# Shaping a nanobody against L-threonylcarbamoyladenylate synthase

The target is L-threonylcarbamoyladenylate synthase from an Acidimicrobiia bacterium.

Target sequence: MIKQALVALTKDLVVGVPTDTVYGLAVNAYSESALDRLFEVKGRPADRPIAVLVSGIEQAQKVVEFNPKARELAERYWPGPLTLVLRKSSGVPEHIGNPANRTVGVRMPKHQVALQILADGGPLLVSSANRSGQAPAVDSIAAQEMFGEEVAFYLPGAAGAGESSTVVDLSGTEPVILRAGPVKI

Starting nanobody, numbered sequentially like the target: QVQLVESGGGSVQAGGSLRLSCAASGQTSNIVYMGWFRQAPGKEREGVAALYVKTGSTYYADSVKGRFTVSLDNAKNTVYLQMNSLKPEDTALYYCAATDDIDYIYGIYDGMDYWGQGTQVTVSA

This is the structural model for those sequences.
């Protein structure tokens, strides 16, 4: 139930969310304490930033600075398995994104459940549902077996194709493909 | 657990070439990125080049673009760094690194899970 997931996110708790690529573990993007809990649950080092999922370009523009190329690619390929790495907007908290170069990876997932929770609850910091060194959970049942009560709520569903997104860095003068995935640029 | 062993370091005059190798062993099937980092004396370790294992997509620090090439031999679980047109400022301890973190999206600006012991590269003027 999406309402239960939104309540948990408001309480700075971790929620399981199906996406078009992986079953994810998500927290409210603006909650540093929830992000700390997510990294603790995953055993992920705190200096390894993760992507922000958004409901579309309008929500993304609150987190990152779009340029004409980024808008072109988002209009063409979002929703879908394309992550744009862009300069972080001013006023966005330090815990969001990569502090080394002040960039944030953003993506609009092609999954109805994910889009609804993003539209109603705002942007989410999302990590794959796996412990370090393990394959990611493919659905809510596998995620619940892996994480148990460490995650407050598991939205029912399965990940899509499971293929990792294409990642392009558009924060500089020339595009840089950081990961070649399903979207060809 | 993944073990990384570098080789191929040495001394060369400016303008010369070296090829570094990094053999990976252990639980290598989940590795998603492999790459090279370097640390010059008195400086912070910096990313040099990285490769996305699944597709072979590569990326490089600006200081080495056009001179260095990273590549992978999947059959041998070995990543290479071909270094051409070497400069004295390339002198450093070169580390192979790898990660099995599928959330790793920021390229050479992000940390890695597994690290080798390093191999020294010295470039004389």
């Amino acid at each position: 139930m999406i309402k239960q997931a939104l309540v948990a996110l408001t309480k700075d708790l971790v929620v399981g969310v199906p996406t078009d690529t992986v079953y994810g573990l998500a927290v409210n993007a603006y909650s540093e304490s929830a992000l700390d809990r997510l990294f603790e649950v995953k055993g992920r080092p705190a200096d390894r930033p993760i992507a922000v999922l958004v409901s579309g370009i309008e929500q993304a523009q609150k987190v990152v600075e779009f340029n004409p190329k980024a808008r072109e690619l988002a209009e063409r390929y979002w929703p879908g398995p394309l992550t744009l790495v862009l300069r972080k907007s001013s006023g966005v908290p330090e815990h969001i994104g990569n502090p080394a170069n002040r960039t944030v990876g953003v993506r609009m997932p092609k999954h109805q459940v994910a889009l609804q929770i993003l539209a109603d609850g705002g942007p989410l910091l999302v990590s794959s549902a796996n412990r370090s060194g393990q394959a990611p959970a493919v659905d809510s049942i596998a995620a619940q077996e892996m994480f148990g009560e460490e995650v407050a709520f598991y939205l029912p569903g399965a990940a899509g194709a499971g293929e990792s997104s294409t990642v392009v860095d558009l924060s500089g003068t020339e595009p840089v493909i950081l990961r070649a995935g399903p979207v060809k640029i | 657990q993944v073990q990384l062993v570098e080789s191929g370091g040495g001394s060369v005059q400016a303008g010369g070439s070296l090829r570094l190798s990094c053999a990976a062993s252990g639980q290598t099937s989940n590795i998603v990125y492999m790459g090279w980092f370097r640390q010059a004396p008195g400086k912070e370790r910096e990313g040099v080049a990285a490769l996305y294992v699944k597709t072979g997509s590569t990326y490089y620090a600006d200081s080495v673009k056009g001179r260095f090439t990273v590549s992978l031999d999947n059959a041998k679980n070995t990543v290479y760094l071909q270094m051409n047109s070497l400069k004295p400022e390339d002198t450093a301890l070169y580390y192979c690194a790898a990660t099995d973190d599928i959330d790793y999206i920021y390229g050479i600006y992000d940390g890695m899970d597994y690290w080798g012991q390093g191999t020294q590269v010295t470039v004389s003027a």

Every structure here is computed, and every statement about binding is inferred from those structures rather than measured.

## The CDR3 loop and its CDR2 neighbors

The first step makes the nanobody swaps Y52E/I105P. Y52, in CDR2, rests against target R179, and I105, in CDR3, against target A51 and V167. The variant's predicted affinity is far lower than that of the starting sequence, which remains the working design. No reliable bound arrangement emerges. Proline may distort the loop, or glutamate may be a poor substitute for the ring.

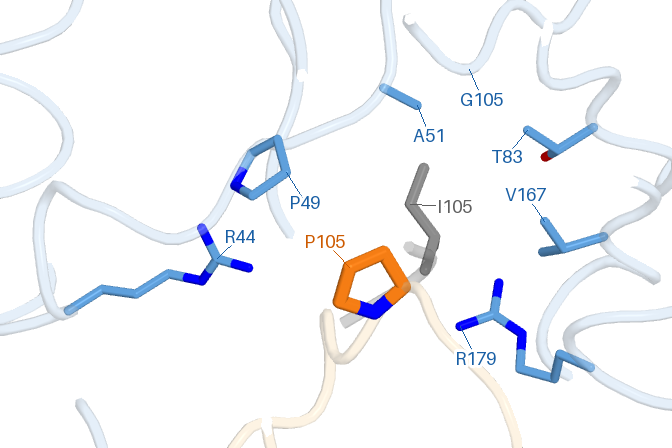
I105P near target A51 and V167, with the old side chain gray, the new one orange and target residues blue. Each close-up shows one of several predicted models, with close polar atoms joined by dashes; some don't hold up in repeat predictions, and the text doesn't count them.

Next comes D103H/D113A. D103 forms salt bridges with target K42 and R44, hydrogen-bonds to S127 and S128, and touches I50, while D113 pairs with target R48. Predicted binding moves sharply downward, and the complex is too uncertain to show contacts. Removing two negative charges from a positive patch is the likely cause.

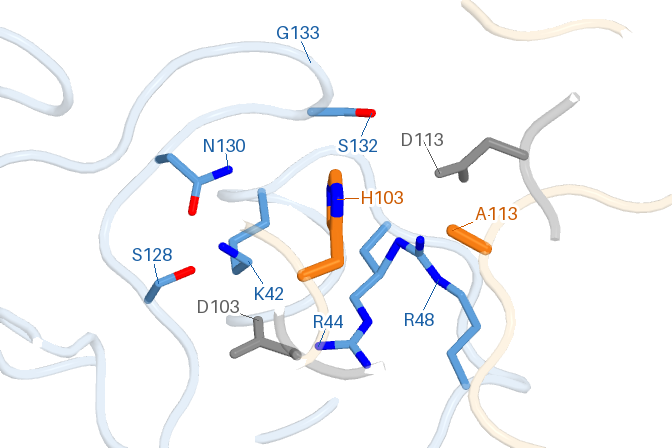
D103H/D113A with target K42, R44, R48 and S128.

In Y106R/G111S, the old Y106 nestles among target P49, V85, N98, V104 and G105 and hydrogen-bonds to the G105 backbone. G111 only grazes target R48. The pair weakens predicted binding and is dropped. R106 now reaches target D169, forming a salt bridge, and L178, while S111 still grazes R48. Elsewhere, D103 gains packing against target R44 and Y109 against L178, but I105 leaves A51. The new charge pair probably cannot repay the loss of a well-seated ring.

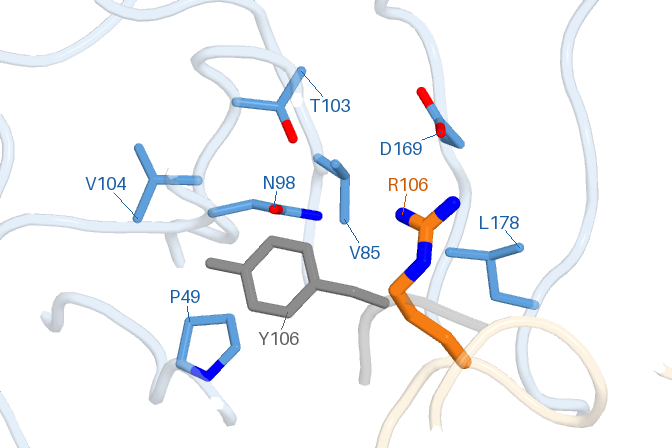
Y106R with target P49, V85, N98, D169 and L178.

D100Y/D103N changes D100, which brushes target S132 and G133, and D103, the partner of target K42 and R44. The predicted consequence is greatly weakened binding, with no dependable placement on the target. Asparagine keeps aspartate's shape without its charge, suggesting that hydrogen bonds alone may not suffice, though the bulky Y100 could also interfere.

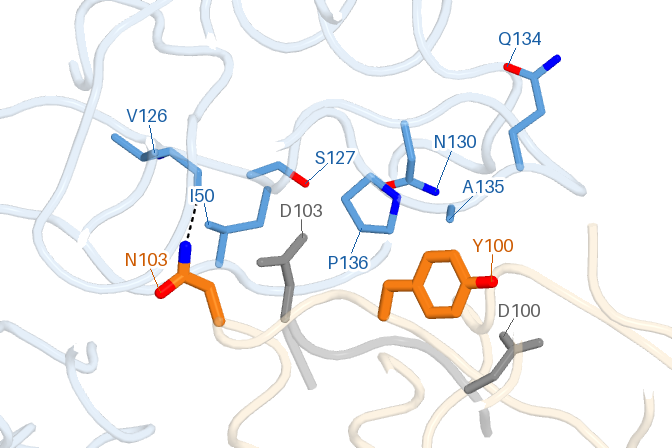
D100Y/D103N with target S127, N130, Q134 and A135.

D101G/D103S/Y106L replaces D101, which bridges target R44 and R48, along with D103 beside target K42 and Y106 beside target V85. Computed binding is much weaker, and the nanobody finds no convincing position. Two charges and an aromatic ring vanish together, so their costs cannot be separated.

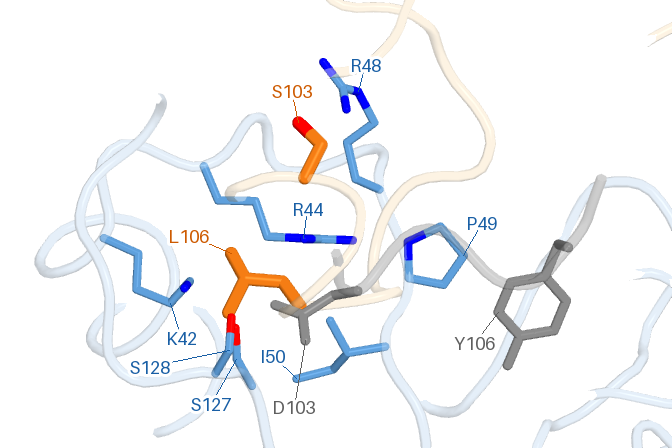
D103S and Y106L overlaid on the working design's pose, with target K42, R44, P49 and S127.

With D101E/M112W, the swaps fall on the aspartate paired with target R44 and R48 and on a methionine that just reaches R48. Predicted affinity falls steeply, leaving no trustworthy contacts. Glutamate preserves the charge, so either its extra length matters or tryptophan disturbs the base of the loop.

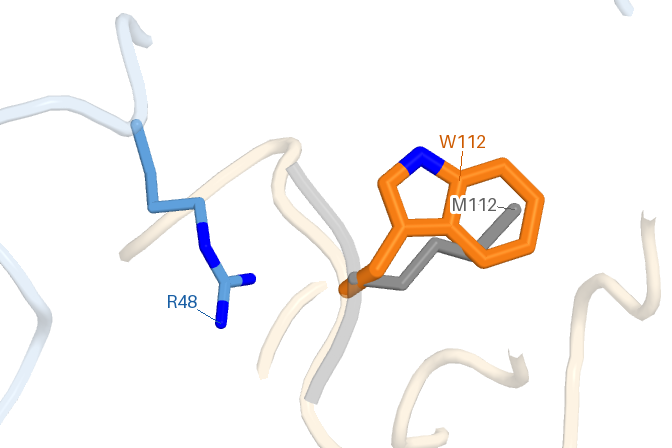
M112W overlaid on the working design's pose, with target R48.

Y52F/D101G/M112K alters the ring against target R179, the aspartate bridging target R44 and R48, and the methionine near R48. Affinity is predicted to be far below the working design's, and the binding mode is unresolved. Deleting an acid and adding a lysine beside these arginines plausibly turns attraction into repulsion.

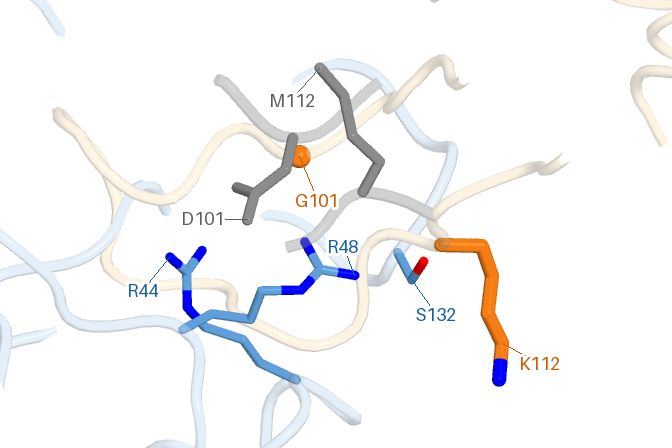
D101G and M112K overlaid on the working design's pose, with target R44, R48 and S132.

Y59K/Y106K replaces two tyrosines, one in CDR2 lying against target L178 and the other in the pocket around target P49 and V85. Computed binding heads strongly downward, with no credible complex. Lysine is flexible and charged, and probably cannot reproduce a ring's broad contact with these largely nonpolar surfaces.

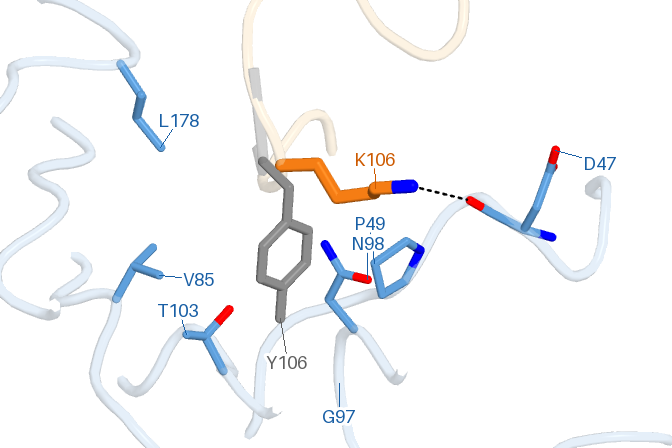
Y106K with target P49, V85, G97 and N98.

Y52F/Y109F also replaces two tyrosines. Y52 leans on target R179, while Y109 has no lasting target contact. The pair improves predicted binding and becomes the working design. F52 still leans on R179, F109 remains off the target, and I105 loses its contact with target A51. The ring at 52 seems able to work without its hydroxyl, but the contacts do not explain the gain.

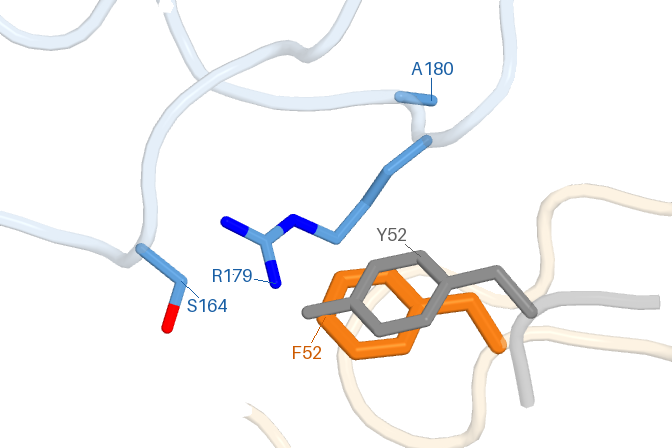
Y52F with target S164, R179 and A180.

## The central stretch of CDR3

D101I/Y104F/I108E changes the partner of target R44 and R48, a tyrosine lying on target R48 and P49, and an isoleucine that skims target L178. The modelled result is severely weakened binding, without a reliable docking position. Losing the D101 salt bridges is a reasonable suspect, as is placing a charge beside a leucine.

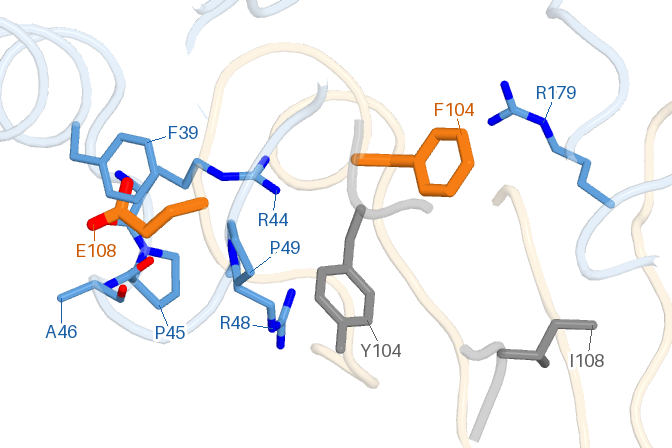
Y104F and I108E overlaid on the working design's pose, with target R44, R48, P49 and R179.

The next step is D103E/Y106S. D103 still engages target K42, R44, S127 and S128. Y106 now also touches target G97 and hydrogen-bonds to the backbones of both I50 and G105. Computed binding is far weaker, and no contacts can be assigned. Serine would leave the pocket mostly empty, and glutamate may overshoot a site fitted to aspartate.

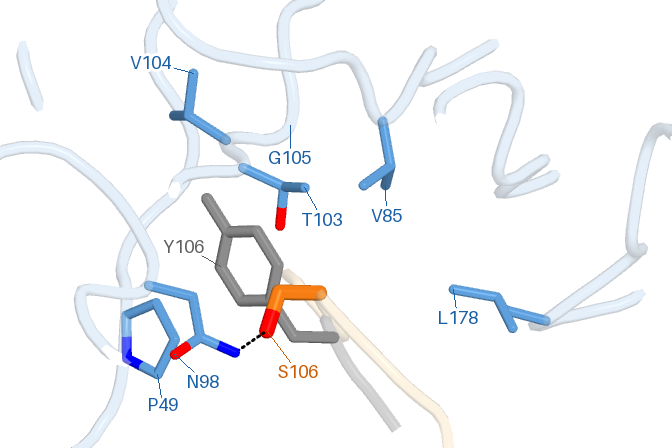
Y106S with target P49, V85, N98 and G105.

D103N/Y106L revisits the same residues, one bridging target K42 and R44 and the other bonded to the target backbone. Predicted affinity drops a long way, and the placement is again uncertain. Both replacements resemble the originals in some respect, yet asparagine lacks the charge and leucine lacks the flat ring and hydroxyl.

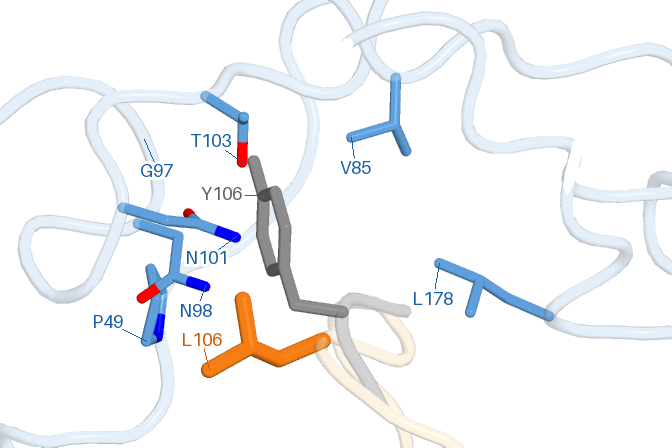
Y106L overlaid on the working design's pose, with target P49, V85, G97 and N98.

D100E/Y106F lengthens an acid that grazes target G133 and trims the tyrosine bonded to target I50 and G105. Affinity appears much lower in the prediction, which offers no firm complex. Phenylalanine keeps the ring, so the hydroxyl's backbone hydrogen bonds may be essential. A contribution from E100 cannot be excluded.

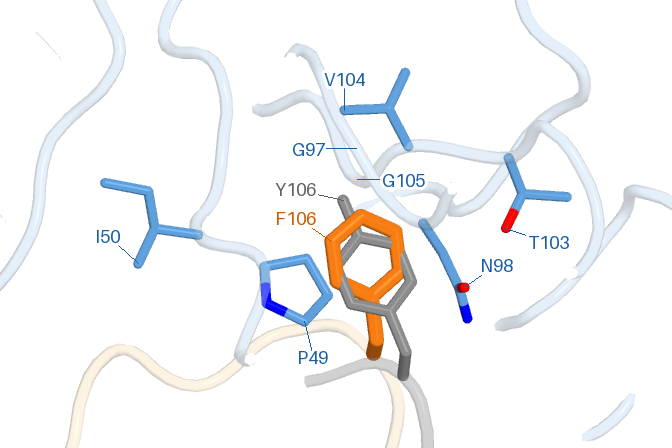
Y106F with target P49, I50, N98 and G105.

## CDR1, CDR2 and the length of CDR3

In Y33R/M112Y, the old Y33 of CDR1 rests on target R179, and the M112 backbone hydrogen-bonds to target R48. Predicted binding moves strongly upward, and this becomes the working design. R33 makes no persistent target contact, Y112 only brushes R48, and I102 shifts its packing from target S164 to S128. These contacts hardly explain so large a gain. The swaps might support the shape of CDR3 from within the nanobody, but neither can be credited alone.

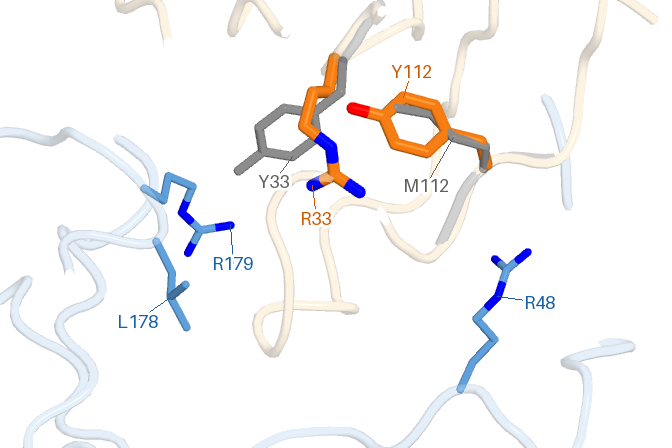
Y33R/M112Y with target R48, L178 and R179.

F52Y/I105D/Y106D restores a hydroxyl to the ring on target R179 and replaces I105, against target V167, and Y106, in its pocket. The combination drastically weakens predicted binding and yields no dependable arrangement. Since earlier designs docked with Y52, the likelier problem is burying two charges against nonpolar surfaces.

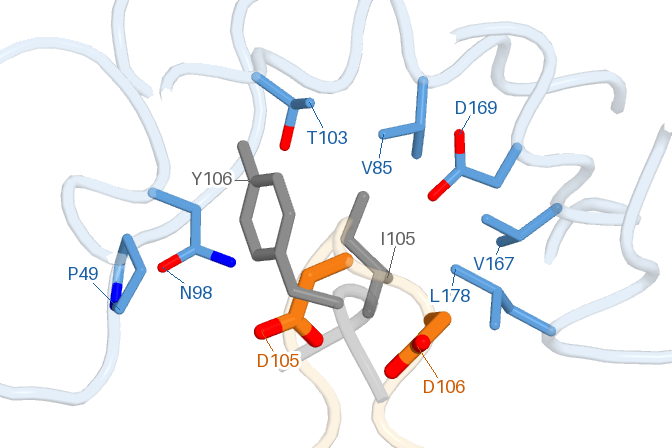
I105D and Y106D overlaid on the working design's pose, with target P49, V85, V167 and D169.

D103L/I105M/Y114L changes the partner of target K42 and R44, the isoleucine on target V167, and a tyrosine at the fringe of target S132. The expected consequence is much weaker binding, with the interface undefined. Leucine can supply neither the salt bridges nor the side-chain hydrogen bonds of D103, which probably outweighs the other swaps.

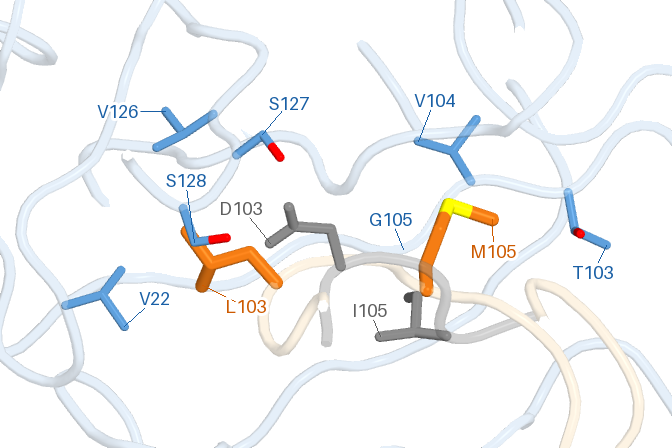
D103L and I105M with target G105, V126, S127 and S128.

N30Q/F52Y/I102D spans all three loops. N30 hydrogen-bonds to the target G133 backbone and touches Q134 and A135, and F52 lies on target R179. I102 touches target S128 and bonds to R179 through its own backbone. Computed binding is tighter, so all three swaps join the working design.

D102 keeps that backbone bond and adds a salt bridge to target R179 and a hydrogen bond to S164. Y52 stays on R179 and bonds to the target L178 backbone, while Q30 lies along G133, Q134 and A135 without the old hydrogen bond. The added polar contacts around R179 plausibly drive the gain, although no swap is isolated.

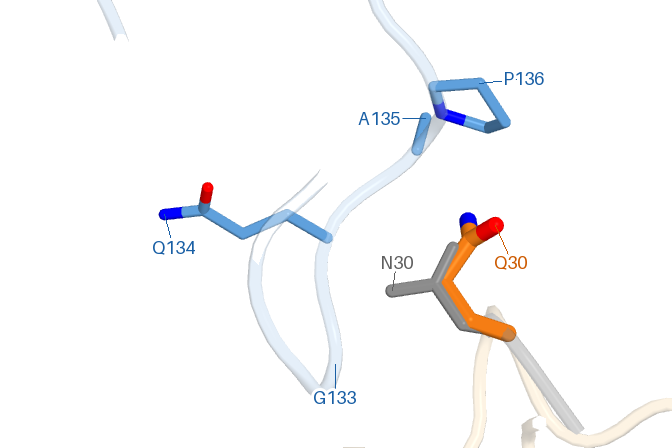
N30Q with target G133, Q134, A135 and P136.

I108Y/G111E enlarges I108, which now sits against target L178, and G111, whose backbone hydrogen-bonds to target R48. Predicted affinity falls substantially, and the pair is dropped. Y108 still meets L178. E111 packs against R48 and forms a salt bridge with it, but also approaches the negative target D47, and Y106 loses its packing against target G97 and G105. Repulsion and a less well-seated tyrosine probably outweigh the new bridge.

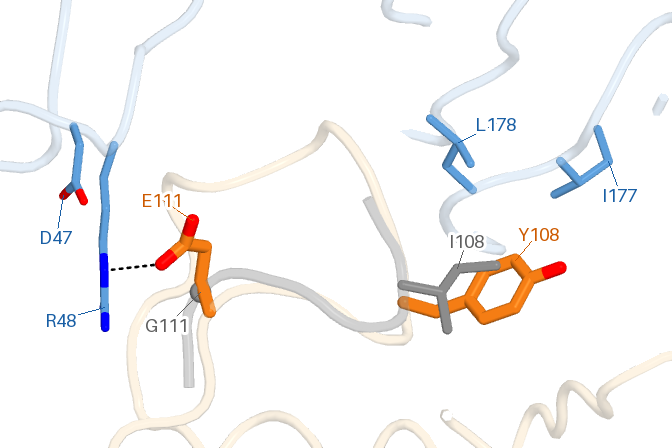
I108Y/G111E with target D47, R48, I177 and L178.

## The interface as a whole

The best design carries N30Q/Y33R/I102D/Y109F/M112Y, with position 52 back at tyrosine. It has a confidently modelled interface and is predicted to bind far better than the starting nanobody.

Final sequence: QVQLVESGGGSVQAGGSLRLSCAASGQTSQIVRMGWFRQAPGKEREGVAALYVKTGSTYYADSVKGRFTVSLDNAKNTVYLQMNSLKPEDTALYYCAATDDDDYIYGIFDGYDYWGQGTQVTVSA

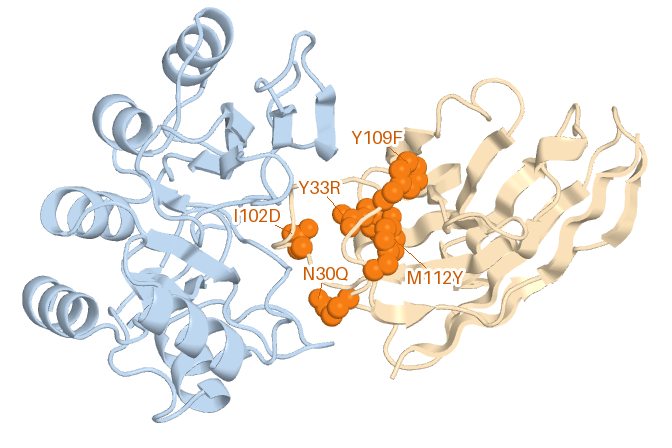
The final complex, with the target pale blue, the nanobody pale orange and side chains that differ from the start as orange spheres.

The predictions favor a run of short acids in CDR3 facing the target's positive charges: D101 for R44 and R48, D102 for R179, and D103 for K42, R44, S127 and S128. Nanobody D113 adds another bridge to R48. They also favor tyrosine at 106, with its ring in the pocket around target P49 and V85 and its hydroxyl reaching the backbone. Every variant that replaced D101, D103 or Y106 fared worse, although each also carried other swaps.

Around this core, the favored design places nonpolar I105 and I108 on target V167 and L178, Y104 on R48 and P49, and an aromatic ring at 52 on R179. Q30 covers target G133 to A135, and G111 meets R48 through its backbone. R33, F109 and Y112 arrived in favorable steps despite making little target contact.

The predictions argue against neutralizing or lengthening the acids at 101 and 103, removing the ring or hydroxyl at 106, and putting charge on the nonpolar contacts. An extra salt bridge appears unhelpful when it comes near target D47 or at the expense of the tyrosine pocket.